# Shaping a minibinder for a PPPDE domain-containing protein

The surface this binder covers lies on a PPPDE domain-containing protein from Fomitopsis schrenkii. It takes in a long loop, neighbouring strands, and a short helical stretch leading into an acidic tail. The 72-residue minibinder meets it with helices, loops and a pair of strands.

Target sequence: MRNYRVYLAQYSGNVHRPNDPNRHMEIVVITRLEGKTEIGIAFHITGDTTSWRFTVTEDLHWINSAYCGRIPLGTIPATPTALQALENLLRTNHIYHNDAMFNCQRWAWTAGLLMIEHKYPVIEFPHDFRAFLEAMEASYGNWNNGNDSD

Starting binder: MTLEEEIEKLLERLKKDEFSKNSEFSRQYKKISKKYGAEEAYKVYIKVLEEMGFKIEIHNGIVYIKGMKKNQ

The predicted pose of the binder on its target:
């Protein structure tokens, strides 16, 4: 495989916020398959308004009880150097604290914009936050109706 | 069937690599969650994952599966 696929993925099912419009969102790089299971690395922020921090989750089995859709962010070369370069870039994406308008969704959206700014081949990514949320809601709908694609 | 039995069945299918799409698993979990209640399903899901030897991490309330423990 010459390239790793990159996605912006979303998750529902937070038991403390079951009707929360702020689904968790993260950047995921698919690095291999084990049988039918996609294995990857997630880049996201974790915590809460006072403690948001950049987090790398390795050896991620893609199959997840809370998964509810993803949109593509293009590809990167399938090399350790390209993967480390993406991690280093995303670590610079700004994290705000004690800001009620900031959450993992805003972080993920600006992460996609940062990738575009740094010439990653991201195609059709929403450059307006409202349009981004609409795209993610459409992805959720496709998941919910069984119409999602890989 | 009980909540625990439904989750065990779901996870046995996962161990057998029976899911062809990433979203199929989460849709089936959501059906169980709706039937028994989200808090009960979440607690039992974690319990059964651990009993069956899955390695997990939890971030922002999301349960991430990271593989199986050695000597499963």
């Amino acid at each position: 495989m010459r390239n790793y696929r990159v996605y912006l993925a979303q998750y529902s099912g937070n038991v403390h916020r079951p009707n929360d419009p702020n689904r968790h969102m993260e950047i995921v790089v698919i690095t291999r398959l084990e049988g039918k299971t996609e294995i990857g690395i997630a880049f996201h922020i974790t915590g809460d308004t006072t403690s948001w921090r950049f987090t790398v989750t390795e050896d991620l089995h893609w199959i997840n009880s809370a998964y509810c859709g993803r949109i593509p962010l293009g590809t990167i070369p399938a090399t350790p150097t390209a993967l480390q370069a993406l991690e280093n870039l995303l670590r610079t994406n700004h994290i705000y604290h004690n800001d009620a308008m900031f959450n993992c969704q805003r972080w993920a959206w600006t992460a996609g914009l940062l990738m575009i700014e740094h010439k990653y081949p991201v195609i059709e990514f929403p450059h307006d936050f409202r349009a981004f949320l609409e795209a993610m809601e459409a992805s959720y709908g496709n998941w919910n109706n069984g119409n999602d694609s890989d | 069937m009980t909540l625990e039995e439904e989750i065990e069945k779901l996870l046995e299918r996962l161990k057998k690599d029976e899911f062809s799409k990433n979203s199929e698993f989460s849709r089936q979990y959501k059906k169980i969650s709706k039937k028994y209640g989200a808090e009960e399903a979440y607690k039992v899901y974690i319990k059964v994952l651990e009993e069956m030897g899955f390695k997990i991490e939890i971030h922002n309330g999301i349960v991430y599966i990271k593989g199986m423990k050695k000597n499963q």

All structures and binding effects here come from computation rather than experiment. Each mutant is made from the reference, the best design so far, and compared with it. Swaps always refer to the binder.

## 1. What does D17V do to a loop contact?

Binder D17 rests against target G35 and K36 and hydrogen-bonds with K36. With valine there, predicted binding is much weaker, and the starting design remains the reference. No reliable bound arrangement emerges, perhaps because valine's side chain cannot accept a hydrogen bond from the target backbone.

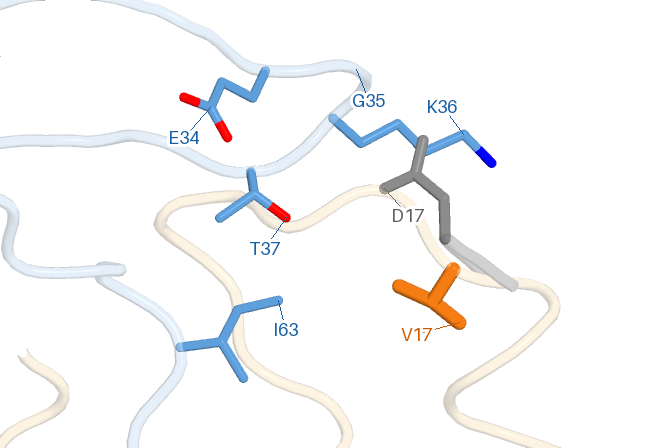
D17V overlaid on the earlier pose near target G35 and K36, with the old side chain gray, the new one orange and target residues blue. Here and below, any dashes link polar atoms that lie close in one sampled model; the text counts only contacts that most of the models share.

## 2. How do Y42L and E57D fare together?

Binder Y42, in the third helix, leans on target V15, while E57, in the first strand, grazes target T57. The mutant comes out far behind in the prediction and is dropped. Neither new residue keeps a steady contact, the binder shifts, and its D17 loses contacts with target G35 and K36. Shorter side chains may lack the reach, though either swap could be responsible.

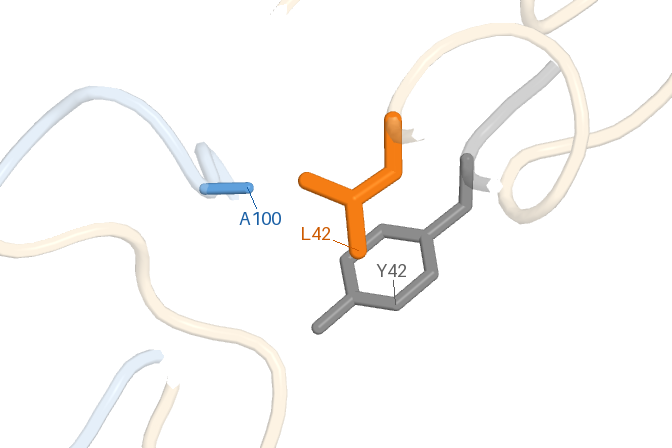
Y42L near target A100, with the old binder overlaid on the new pose.

## 3. What follows from F25H with V63I?

Binder F25, in the second helix, lies against target I63, N64 and S65. Binder V63, in the second strand, bonds through its backbone to target N64. This pair is less likely to bind, by the model, and is set aside.

Binder H25 no longer reaches S65, and the new isoleucine only brushes N64 and S65, without the backbone bond. Binder R27 also loses its salt bridge to target D148. A smaller, more polar ring and a bulkier strand residue could each disturb the fit.

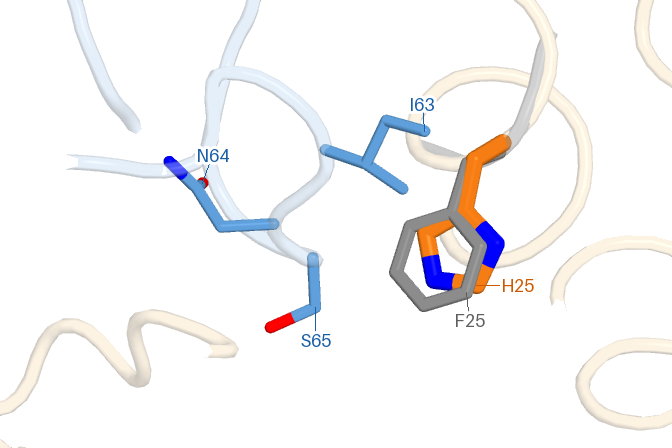
F25H beside target I63, N64 and S65.

## 4. Where do Y45R and I65V lead?

Binder Y45, in the third helix, touches target S65. Binder I65, in the second strand, sits against target H61, and their backbones hydrogen-bond. Predicted binding is far weaker, so neither swap stays. The model cannot place this mutant with confidence. Replacing a ring with a charge, or trimming a hydrophobic side chain, might undermine the interface or the fold.

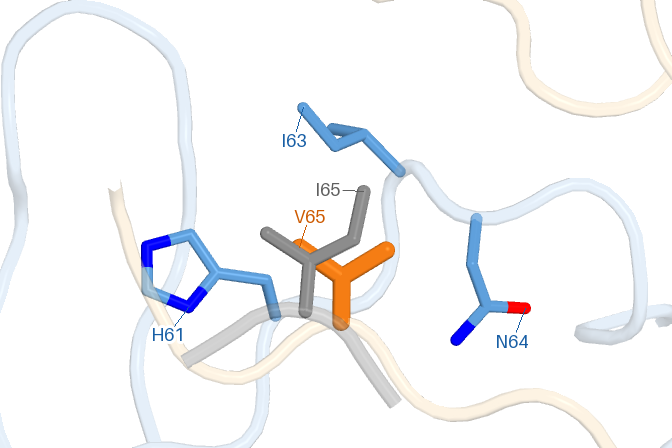
I65V near target H61, I63 and N64.

## 5. What happens with K30R and G61N?

Binder K30, in the second helix, lies on target W143, while loop residue G61 has no steady partner. The mutant comes out ahead in the prediction and becomes the reference.

Binder R30 keeps W143 and adds a hydrogen bond to target N144, and N61 grazes target G13. Elsewhere, binder S23 bonds to target D150, and binder E39 engages target V15 and H16. Arginine's flat, donor-rich tip plausibly suits a tryptophan beside an amide, but neither swap can take sole credit.

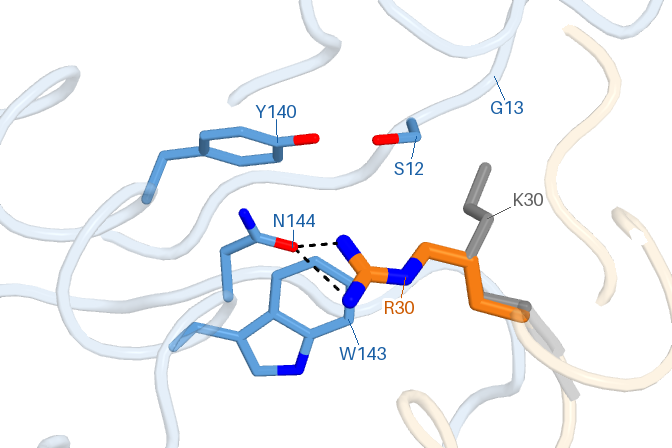
K30R with target S12, G13, Y140, W143 and N144.

## 6. What do L14T and S23I change?

Binder L14, in the first helix, contacts target I63. Binder S23, in the second, touches target Y67 and hydrogen-bonds to D148 and D150. By the model, the mutant is less likely to bind, and the reference stands.

Binder T14 still meets I63. Binder I23 rests on target W143 and D148 without serine's hydrogen bonds, and R27 loses its salt bridge. The acidic tail probably prefers a hydroxyl, although the smaller residue at 14 may contribute.

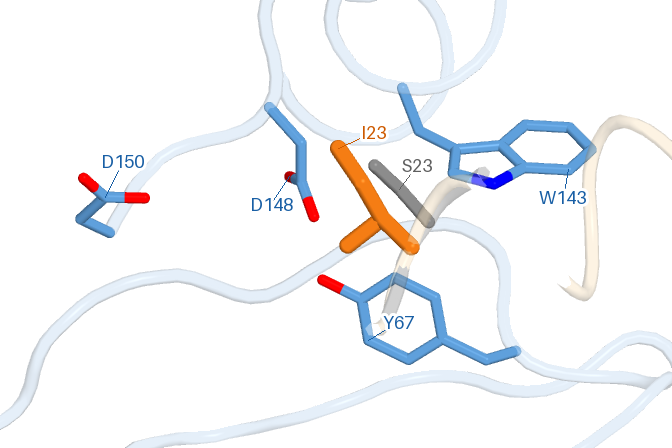
S23I among target Y67, W143, D148 and D150.

## 7. How does N60D affect the loop between the strands?

Binder N60 hydrogen-bonds to target H24 and the backbone of I45 and G47. The prediction puts aspartate far behind, and asparagine stays. Binder D60 only skims target G13, H24, T46 and G47, and binder V63 loses its backbone bond to target N64. The side chains are similar in shape, so the likely problem is that a charged carboxylate cannot donate hydrogen bonds as an amide does.

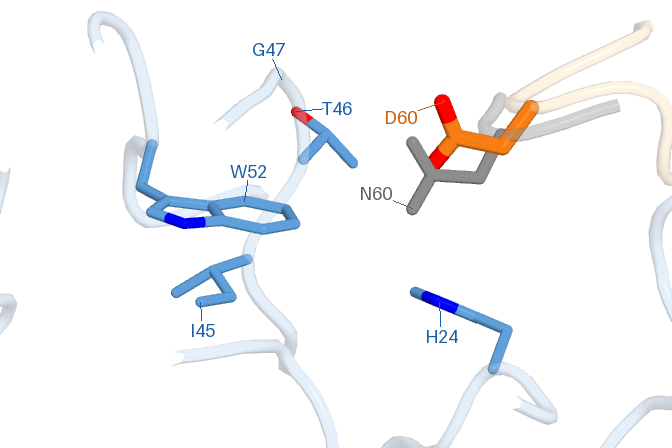
N60D near target H24, I45, T46 and G47.

## 8. What does H59F bring to the first strand?

Binder H59 sits against target T46. Predicted binding is weaker with phenylalanine, which is not kept. The new ring touches both target H44 and T46, but neighbouring binder N60 loses its hydrogen bond to target H24. The extra packing may come at the expense of that polar contact.

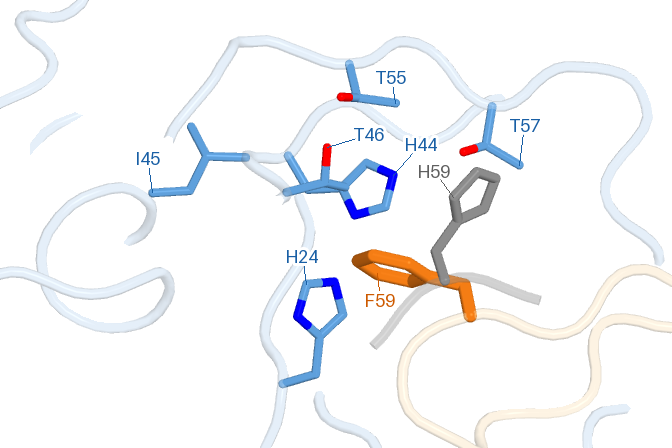
H59F beside target H24, H44 and T46.

## 9. What is the effect of S26L?

Binder S26, in the second helix, nestles against target S65 and Y67, bonding to W143 and the Y67 backbone. Leucine makes the design much less likely to bind, by the model, and is discarded. The binder adopts a different pose, with L26 just brushing target S12, V15 and P18. The original site probably needs serine's hydroxyl, its small size, or both.

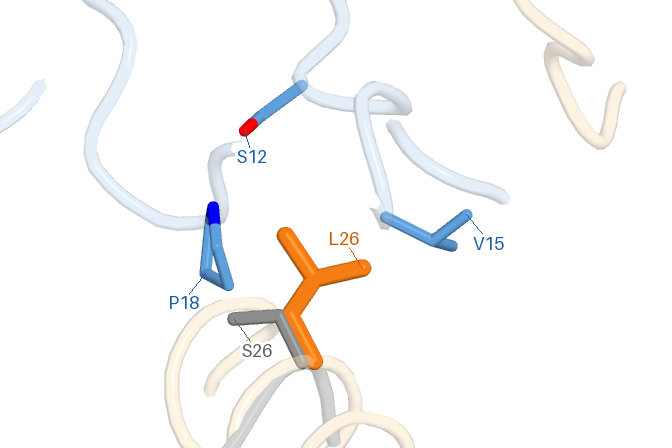
S26L near target S12, V15 and P18, with the old binder overlaid on the new pose.

## 10. How does Y29H compare?

Binder Y29, further along that helix, also touches target S65. This mutant comes out behind in the prediction, so tyrosine remains. Histidine still meets S65, and binder D17 even gains a backbone bond to target K36. The contacts do not explain the decline.

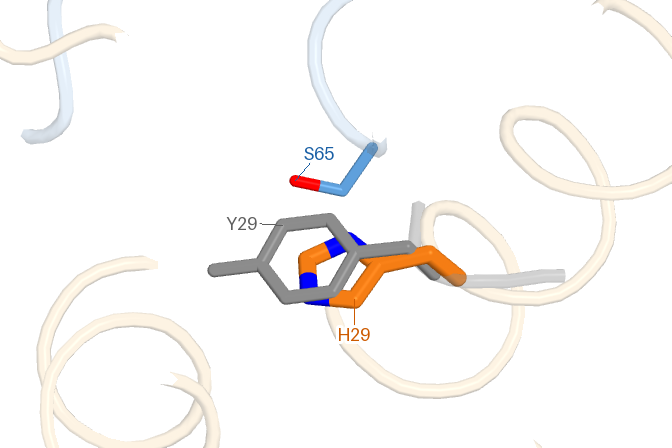
Y29H next to target S65.

## 11. What does a charge do in N61D?

Binder N61 makes only glancing contact with target G13. With aspartate, predicted binding is weaker, and the reference is unchanged. Binder D61 has no steady partner, binder E39 lets go of target V15 and H16, and binder S23 loses its bond to target D150. These contacts arrived in mutant 5, hinting that position 61 influences how the whole binder sits.

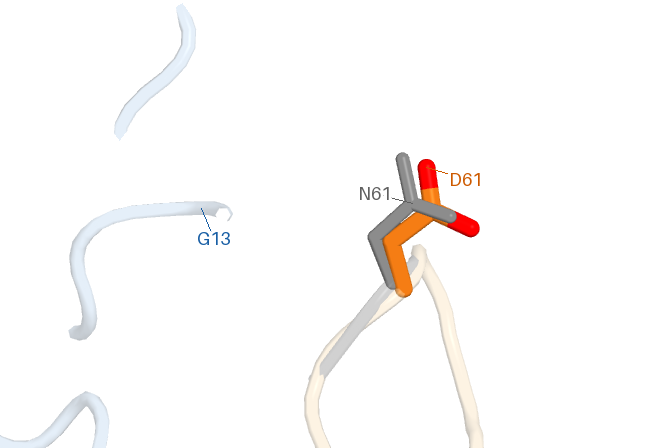
N61D near target G13.

## 12. What comes of lengthening a side chain with D17E?

In the reference, binder D17 touches target K36 and bonds to its backbone. Glutamate falls far behind in the prediction and is not adopted. Binder E17 merely skirts target E34, G35 and K36, and binder E39 loses target V15 and H16. Since valine also fares poorly, the site seems to need a hydrogen-bond acceptor at aspartate's reach. Negative charge alone is not enough.

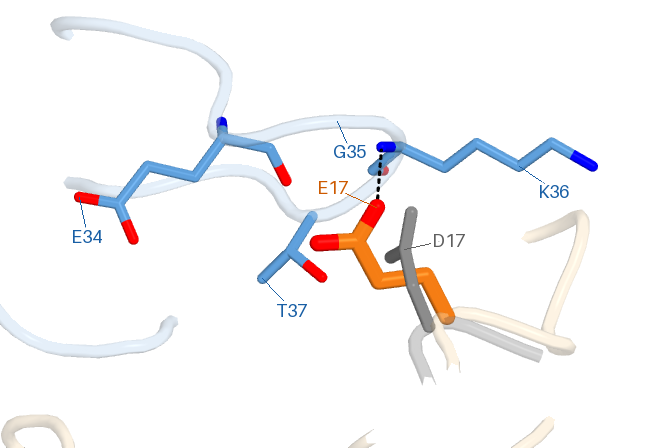
D17E alongside target E34, G35, K36 and T37.

## 13. What does K69P do near the binder's end?

Binder K69 lies in the loop after the second strand and has no steady target contact. Predicted binding is stronger with proline, giving a new reference. P69 has no steady contact either, so the interface offers no direct explanation. Proline restricts backbone motion and might steady the end of the strand.

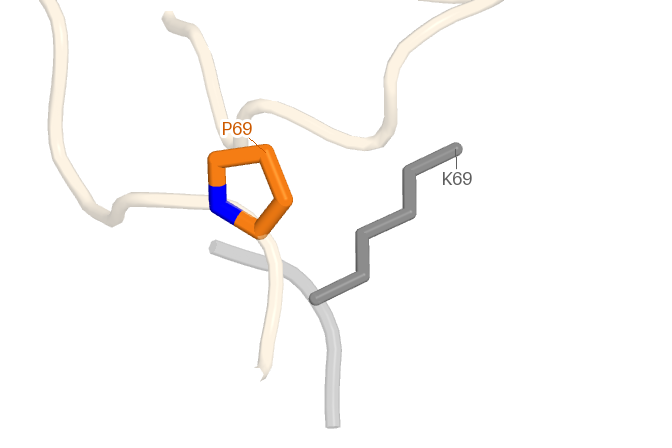
K69P, with the old binder overlaid on the new pose and no target residue near enough to draw.

## 14. How do N61Y and V63Q play out?

Binder N61 grazes target G13, and binder V63 makes a backbone bond to target N64. The model finds this mutant far less likely to bind, and both swaps are dropped. It yields no trustworthy pose. Tyrosine could crowd the loop, or glutamine could unsettle the strand, but their effects cannot be separated.

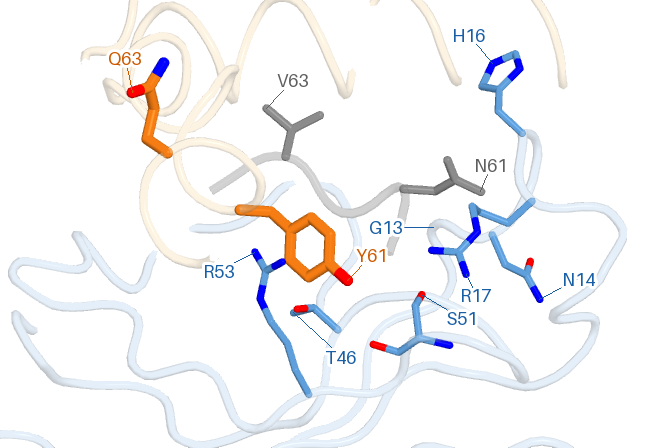
N61Y and V63Q overlaid on the earlier pose, with target G13, N14, H16, R17 and T46.

## 15. What does F25A reveal about the ring?

Binder F25 spans target I63, N64 and S65. Alanine leaves predicted binding much weaker, so phenylalanine stays. No convincing complex forms in the model. A methyl group probably leaves a gap against this loop, which also fits the decline of the mutant carrying the smaller histidine.

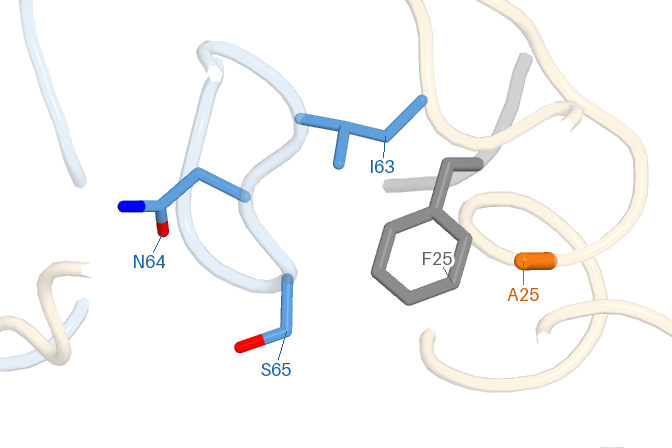
F25A overlaid on the earlier pose beside target I63, N64 and S65.

## 16. How does N61S sit in the loop?

Here serine replaces binder N61, with its light touch on target G13. The mutant comes out behind in the prediction, and asparagine is retained.

Serine still grazes G13. Binder K21 and R30 gain hydrogen bonds, but binder N22 loses its bonds to the backbone of target W62 and N64, and its contact with Y67. As with aspartate, the effect seems indirect, perhaps acting through loop shape.

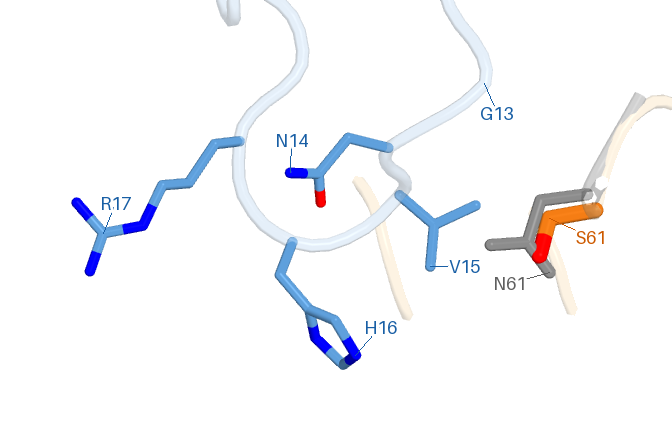
N61S near target G13, N14, V15, H16 and R17.

## 17. What does branching do in M68I?

Binder M68, just past the second strand, rests on target H61. The isoleucine mutant is more likely to bind, by the model, and becomes the reference. Binder I68 keeps the same partner, so no new contact explains the gain. A branched, less flexible side chain may settle more readily against the histidine ring.

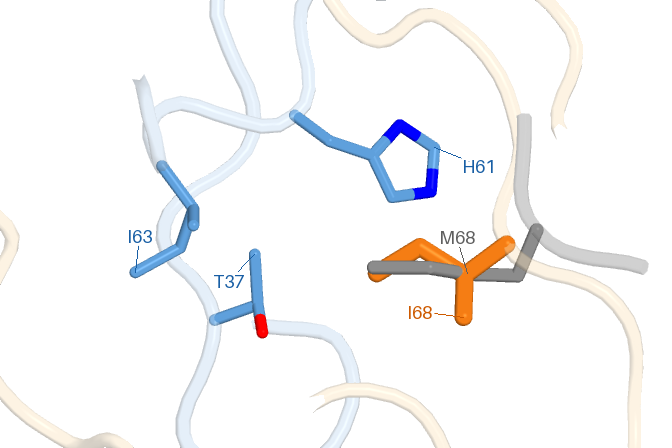
M68I with target T37, H61 and I63.

## The resulting design

The best design carries K30R, G61N, M68I and K69P. It comes out far ahead of the start in the prediction, with a confidently modelled interface.

Final binder: MTLEEEIEKLLERLKKDEFSKNSEFSRQYRKISKKYGAEEAYKVYIKVLEEMGFKIEIHNNIVYIKGIPKNQ

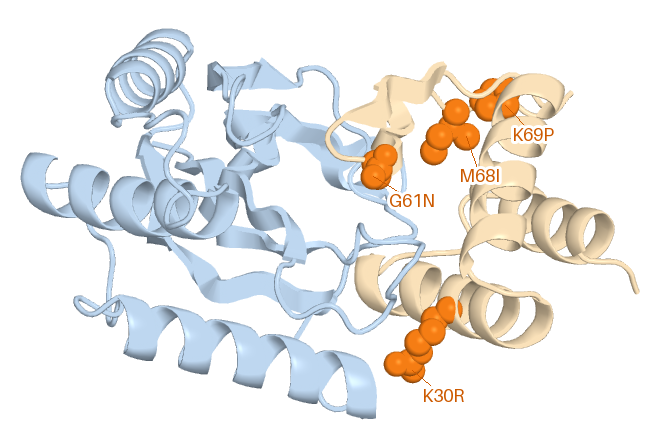
The final complex, with the target pale blue, the binder pale orange and side chains that differ from the start as orange spheres.

## What this target wants from a binder

The predictions favor a binder that covers the target's H61 to Y67 loop from both a helix and a strand. The helix supplies aromatic rings at binder positions 25 and 29 and a small hydroxyl at 26. The strand supplies backbone hydrogen bonds from binder V63 and I65, followed by a branched hydrophobe at 68 and proline at 69.

Around this patch, the model prefers precise polar partners: binder D17 for the backbone of target K36, and binder N60, beside H59, for target H24, I45 and G47. Asparagine is also the best residue tried at binder position 61. Toward target W143 and the acidic tail, the favored design uses binder S23, R27 and R30, though none is tested alone.

The predictions argue against shrinking the binder's rings at 25 and 29, placing leucine at 26, putting aspartate at 60 or 61, or lengthening D17. Even swaps that look conservative can cost much in predicted binding when they alter a side chain's reach or its ability to donate a hydrogen bond.